Side-chain swaps in a minibinder

The target is a restriction endonuclease type IV Mrr domain-containing protein from the Bacteroidota/Chlorobiota group.

Target sequence: MISNLKSEFIALTSLDPHKRGYAFQDFLVRLFDAFVLQPKKSFRIVGEEIDGSFDLNQDTYLMEAKWHAEQTAEADLLIFSGKVSGKAIWSRGLFVSYSGFTQQALKAFAVGKPTNLIGMDGQDIFFILEGRMTLQEAIIAKARRAAETNSFFTSVFELANH

Starting binder: QSSADVLAENLPGSTLTPKKFVEFVRYMLESFTPEEKADFRKSLEDFLAEEKKKPGAEGQVARLELALEVLAEQ

Backbone model:
Amino acid sequence: MISNLKSEFIALTSLDPHKRGYAFQDFLVRLFDAFVLQPKKSFRIVGEEIDGSFDLNQDTYLMEAKWHAEQTAEADLLIFSGKVSGKAIWSRGLFVSYSGFTQQALKAFAVGKPTNLIGMDGQDIFFILEGRMTLQEAIIAKARRAAETNSFFTSVFELANH
Amino acid sequence: QSSADVLAENLPGSTLTPKKFVEFVRYMLESFTPEEKADFRKSLEDFLAEEKKKPGAEGQVARLELALEVLAEQ
């Protein structure tokens, strides 16, 4: 299963950028399902849409996924953070950006700001698909680090610290 | 397309310190065949050429150059 997902992930890099975004979202659903996180595909709410959700340790996360050539900027994170905060029952979100996050985005969610989301990039996904850490372990470690430091993004490699 | 291409594509945006970045690249290369290392080198060179055209991409260029140095040590 993981080897098939790894091959699928690699194949996404050959897709046209317009198709790649939707294919990436579909891939993430299969990846999260393989790790038993009970993913749900996006729900359409008028003008506003959440790409998906998943369950971990009885918590529900809202999820957004992007695969652009450019890194995810602060504005996209603020929009997603607003969506997460607007769902009064859930305070957590996962933003998956294949190309990662700009330095400005990383600074915008620095120490002292409440963290309502965590980040994951393509490097993290690749590390997980290599079998170096499970997706559950990665999300738990990222959430703990965010709670302890208000850093929404710490790479899986650094969290593994091996 | 290969694992090497995916790795190369993700390196410019890495948040790791330079020391941790070198450790990461070495760690991932441990499992690469000579063919995968050749693919990785080509992909790094291709991305490097593109990043050098962009204003403000000095950090990304530095990451790609560092990865090439690590690969050359192999």
């Amino acid at each position: 299963m993981i080897s098939n997902l790894k091959s699928e992930f690699i194949a996404l890099t050959s897709l046209d950028p317009h198709k790649r975004g939707y294919a990436f979202q579909d891939f993430l659903v299969r990846l999260f399902d393989a790790f038993v996180l009970q993913p749900k595909k996006s729900f359409r709410i008028v003008g506003e849409e959440i790409d998906g959700s998943f369950d971990l340790n009885q918590d529900t996360y809202l999820m957004e996924a992007k695969w652009h050539a450019e890194q995810t900027a602060e504005a996209d994170l603020l929009i997603f953070s607003g969506k997460v905060s607007g769902k009064a029952i859930w305070s957590r979100g996962l933003f998956v950006s294949y190309s990662g996050f700009t330095q400005q985005a990383l600074k915008a969610f620095a120490v002292g700001k409440p963290t309502n989301l965590i980040g994951m990039d393509g490097q993290d996904i690749f590390f997980i698909l290599e079998g170096r850490m499970t997706l559950q372990e990665a999300i738990i470690a990222k959430a703990r680090r965010a709670a302890e430091t208000n850093s929404f993004f710490t790479s899986v490699f650094e969290l593994a610290n091996h | 397309q290969s694992s090497a291409d995916v790795l190369a594509e993700n390196l410019p945006g890495s948040t790791l310190t330079p020391k941790k970045f070198v450790e990461f690249v070495r760690y991932m290369l441990e499992s690469f065949t000579p063919e995968e290392k050749a693919d990785f080198r080509k992909s790094l060179e291709d991305f490097l050429a593109e990043e050098k055209k962009k204003p403000g991409a000095e950090g990304q260029v530095a990451r790609l150059e560092l990865a090439l140095e690590v690969l050359a040590e192999q």

Every structure and every effect on binding described here is computed, not measured.

1. Problem: Would Val6Leu+Tyr27Leu be worth keeping in the binder? Solution: No, predicted binding declines. Leu6 adds target Phe9 and Tyr98 to valine's contacts, while Leu27 keeps tyrosine's neighbours but hydrogen-bonds to target Arg132 only through its backbone. Neither swap can be blamed alone, and the starting design remains the current lead.

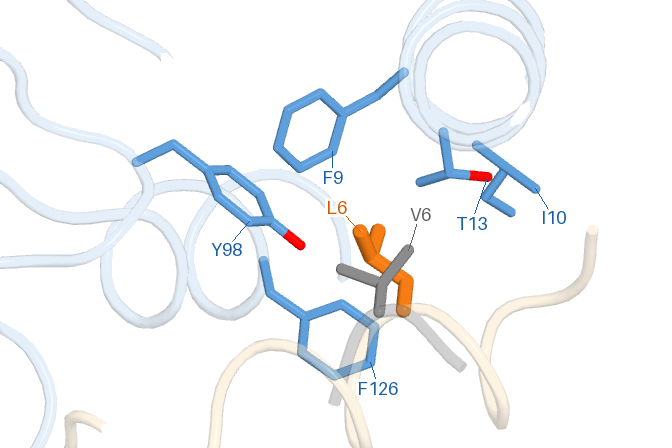
Val6Leu, old side chain gray and new orange, with target Phe9, Ile10, Tyr98 and Phe126 in blue. Dashes in these pictures mark polar contacts in a single prediction; only those that persist from model to model count as bonds in the text.

2. Problem: If you try Leu16Phe, what do you anticipate? Solution: A decline in predicted binding. This loop residue still rests against target Phe157 and now reaches Ser155 too, so the contacts do not explain the loss.

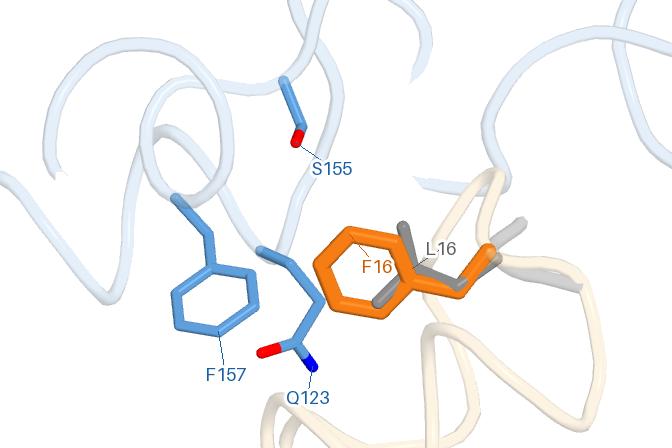
Leu16Phe near target Ser155 and Phe157, with the old binder laid onto the new pose.

3. Problem: How does Leu7Gln+Phe24Met affect affinity? Solution: Predicted affinity falls sharply. In the current lead, Leu7 in helix 1 meets target Phe126, and Phe24 in helix 2 meets target Gln123 and Phe157. The variant cannot be placed reliably. Losing either a greasy side chain or a ring could be responsible.

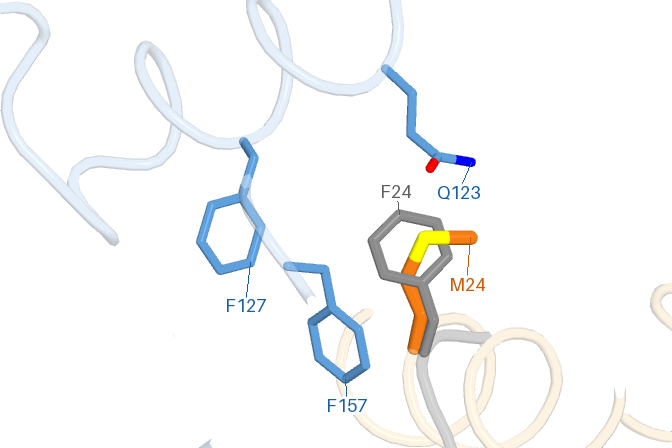
Phe24Met laid onto the earlier pose, with target Gln123, Phe127 and Phe157.

4. Problem: Would Ser3Ile+Pro12Met disrupt binding? Solution: Yes, modelled binding weakens. Beforehand, Ser3 in helix 1 touches target Phe126, and Pro12 in the loop has no steady partner. The variant's placement is uncertain, and the two effects cannot be separated.

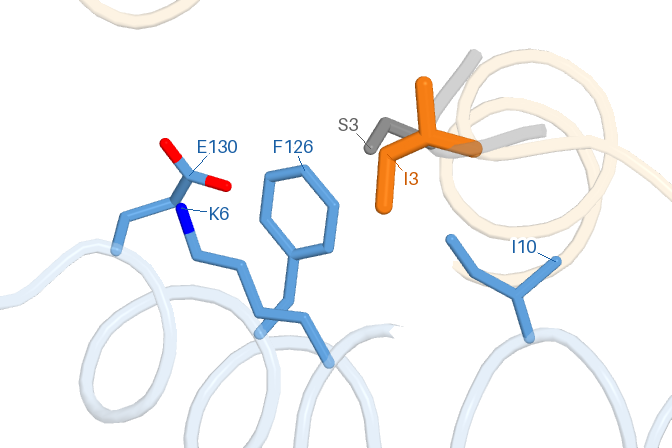
Ser3Ile with target Lys6, Ile10, Phe126 and Glu130.

5. Problem: Is complex formation favoured or disfavoured by Leu7Phe? Solution: Favoured, in the prediction. Both side chains lie against target Phe126, but an aromatic ring probably offers it a broader nonpolar face. This variant becomes the current lead.

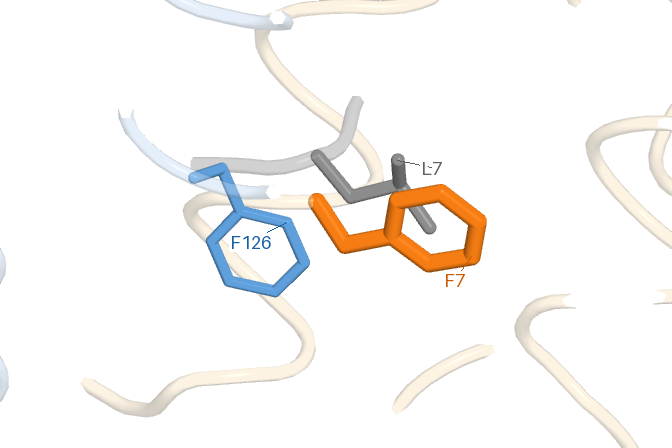
Leu7Phe beside target Phe126.

6. Problem: Now Phe7Asn: good idea or bad? Solution: Bad; predicted binding drops steeply. The ring that meets target Phe126 is gone, and no dependable pose emerges. A small polar amide is presumably a poor partner for that aromatic surface.

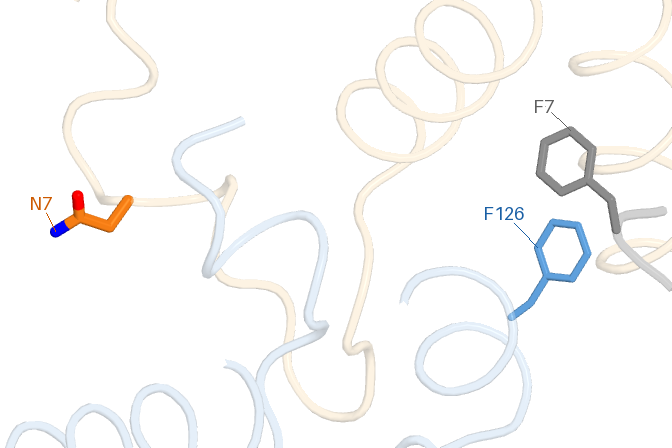
Phe7Asn laid onto the earlier pose, beside target Phe126.

7. Problem: Would Ser2Trp be worth adopting? Solution: No, computed binding declines greatly. Ser2, just before helix 1, only grazes target Ile10. With tryptophan the binder has no trustworthy placement, so crowding by the bulky ring is only a guess.

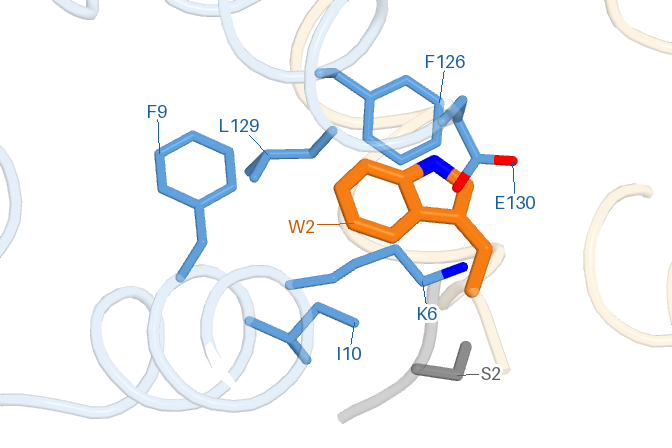
Ser2Trp laid onto the earlier pose, near target Lys6, Ile10 and Phe126.

8. Problem: What would you expect from Leu11Phe? Solution: Weaker predicted binding. This loop position goes from brushing target Gln123 to lying against it. However, binder Asn10 loses target Gly122 and moves its hydrogen bond to the backbone of target Tyr98, while binder Thr15 loses target Phe153. The ring may unsettle its neighbours.

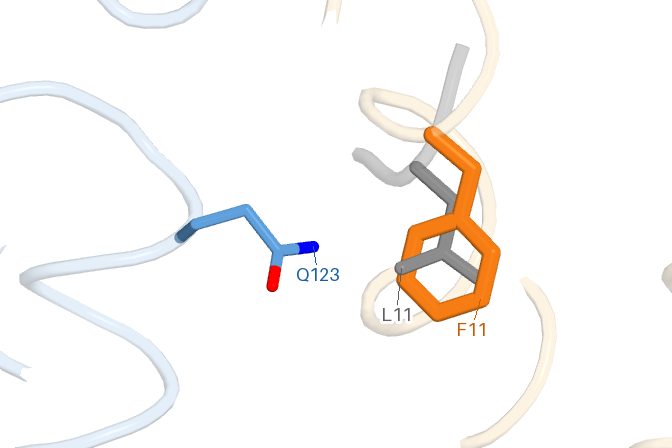
Leu11Phe beside target Gln123.

9. Problem: What does Ser14Leu do to affinity? Solution: Modelled affinity decreases sharply. Ser14 lightly touches target Gln123, and the variant's pose is too uncertain to read. The loop may need a small or polar residue beside that amide.

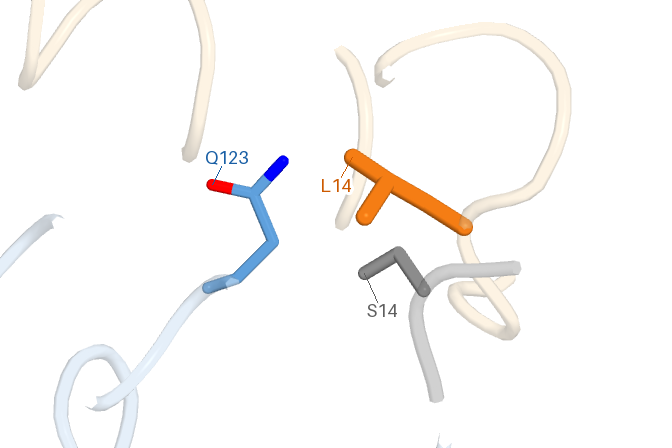
Ser14Leu beside target Gln123.

10. Problem: Would Ser31Gly disrupt binding? Solution: Yes, predicted binding suffers. Ser31 in helix 2 hydrogen-bonds to target Arg132, whereas glycine makes no lasting contact, and contacts along helix 1 and the loop rearrange. The missing hydroxyl and glycine's poor helix preference could both contribute.

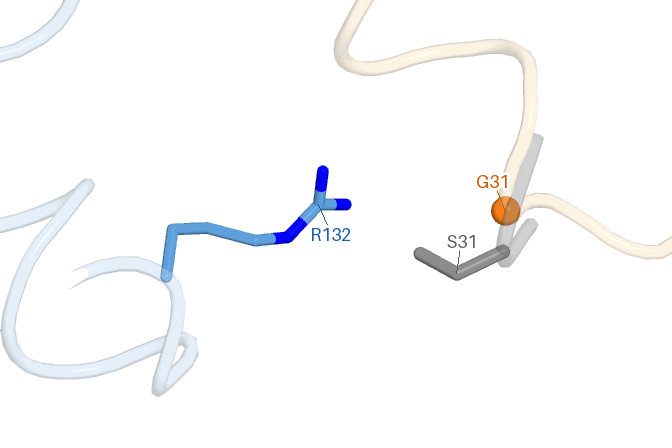
Ser31Gly beside target Arg132.

11. Problem: Does Met28Ile favour or disfavour the complex? Solution: The complex is predicted to be strongly disfavoured. Met28 in helix 2 nestles against target Phe126 and Phe127. Ile28 holds neither, and the binder shifts. A shorter, branched side chain probably cannot match methionine's flexible reach.

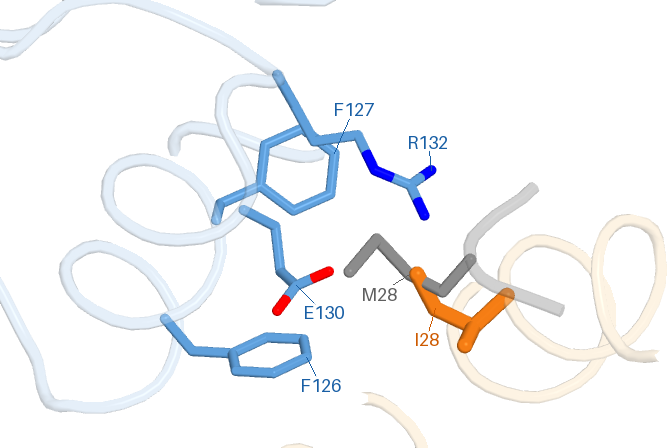
Met28Ile with target Phe126, Phe127, Glu130 and Arg132.

12. Problem: Ser3His: good idea or bad? Solution: Neither, really; predicted binding holds about steady. Histidine turns serine's glancing contacts with target Ile10 and Phe126 into fuller ones, but its polar ring may gain little from those greasy partners. The swap is not kept.

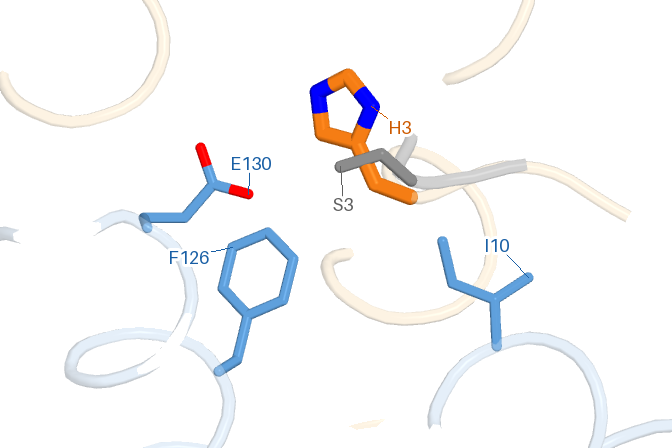
Ser3His with target Ile10, Phe126 and Glu130.

13. Problem: Would Glu9Asp+Gly13Asn be worth keeping? Solution: Yes, predicted binding improves. Asp9 in helix 1 preserves glutamate's contact and hydrogen bond with target Tyr98. In the loop, where Gly13 skims target Gln71, Asn13 settles against it and hydrogen-bonds to the backbone of target Ser99. These additions may help, though neither swap is tested alone. Both enter the current lead.

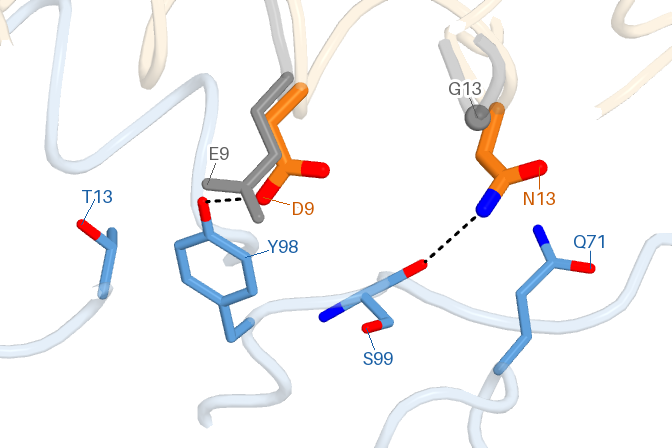
Glu9Asp+Gly13Asn with target Thr13, Gln71, Tyr98 and Ser99.

14. Problem: If you try Asp9Leu+Lys20Gln, what do you anticipate? Solution: A large decline in predicted binding. Leu9 touches target Thr13 and Tyr98 but loses aspartate's hydrogen bond. In helix 2, Gln20 trades lysine's hydrogen bond to the backbone of target His162 for one to target Glu158. Either change could be costly.

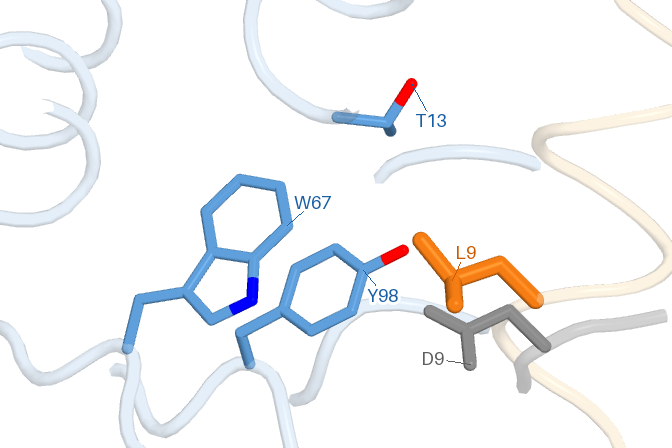
Asp9Leu with target Thr13, Trp67 and Tyr98.

15. Problem: How does Ser3Ile alone affect affinity? Solution: Predicted affinity increases, and the swap joins the current lead. Isoleucine sits against target Ile10 and Phe126, which serine hardly reaches, and binder Phe24 also gains Phe126. Histidine meets the same pair without benefit, so nonpolar character probably matters. The decline in step 4 may reflect Pro12Met, although the surrounding sequence also differs.

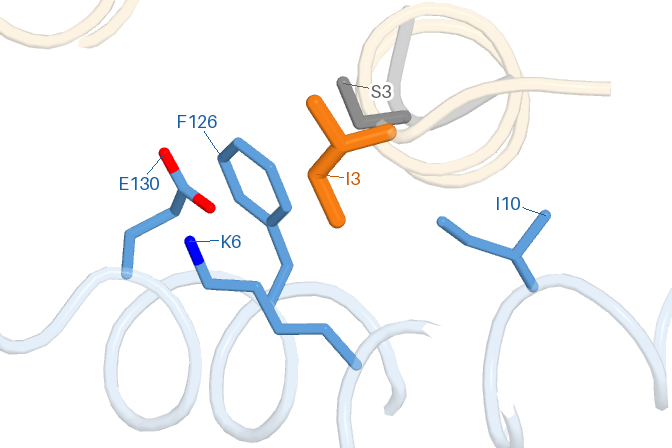
Ser3Ile with target Lys6, Ile10, Phe126 and Glu130.

16. Problem: Would Lys20Arg+Pro55Glu disrupt binding? Solution: No, modelled binding looks essentially undisturbed. Arg20 gives up target His162 for contact with Phe157 and a salt bridge to Glu158, perhaps an even trade. Loop position 55 has no steady target contact before or after. Neither swap is kept.

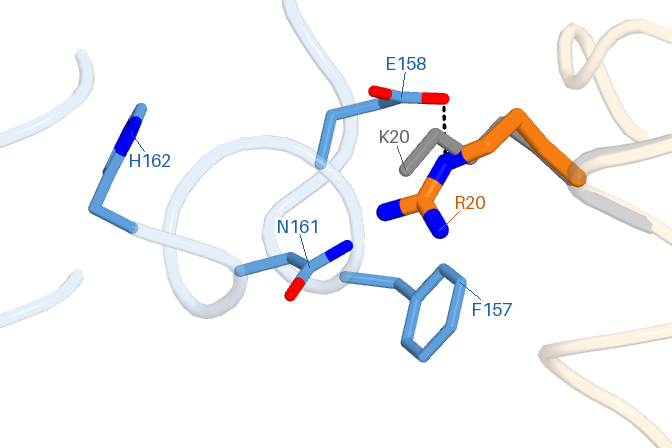
Lys20Arg with target Phe157, Glu158, Asn161 and His162.

The best design overall comes from step 15 and carries Ser3Ile+Leu7Phe+Glu9Asp+Gly13Asn. It is predicted to bind far better than the start, with a confidently modelled interface.

Final binder: QSIADVFADNLPNSTLTPKKFVEFVRYMLESFTPEEKADFRKSLEDFLAEEKKKPGAEGQVARLELALEVLAEQ

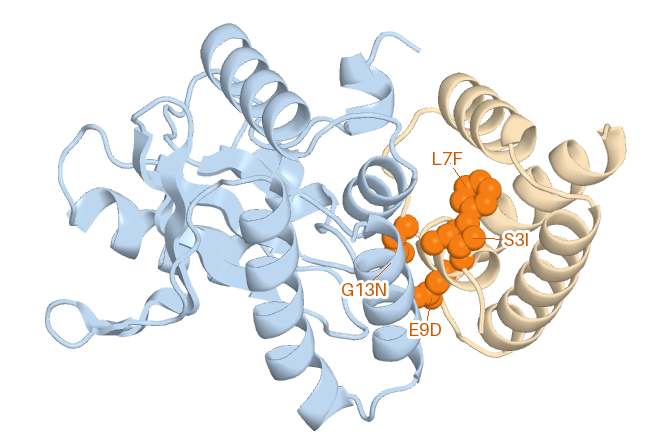
The final complex, target pale blue and binder pale orange, with side chains that differ from the start as orange spheres.

What does this target want? The predictions favour nonpolar cover for target Ile10, Phe126, Phe127 and Phe157, supplied chiefly by binder Ile3, Val6, Phe7, Leu16, Phe24, Tyr27 and Met28. Single swaps support a greasy side chain at position 3, an aromatic ring at 7 and flexible methionine at 28.

Around that patch, they favour hydrogen-bonding side chains: binder Asp9 and Asn10 at target Tyr98, binder Asn13 at the backbone of target Ser99, and binder Ser14 and Ser31 at target Gln123 and Arg132, respectively. Position 20 appears to accept lysine or arginine.

The predictions argue against asparagine at binder position 7, isoleucine at 28, glycine at 31, and the bulkier residues tried at 2, 11, 14 and 16, even where the extra bulk touches more of the target.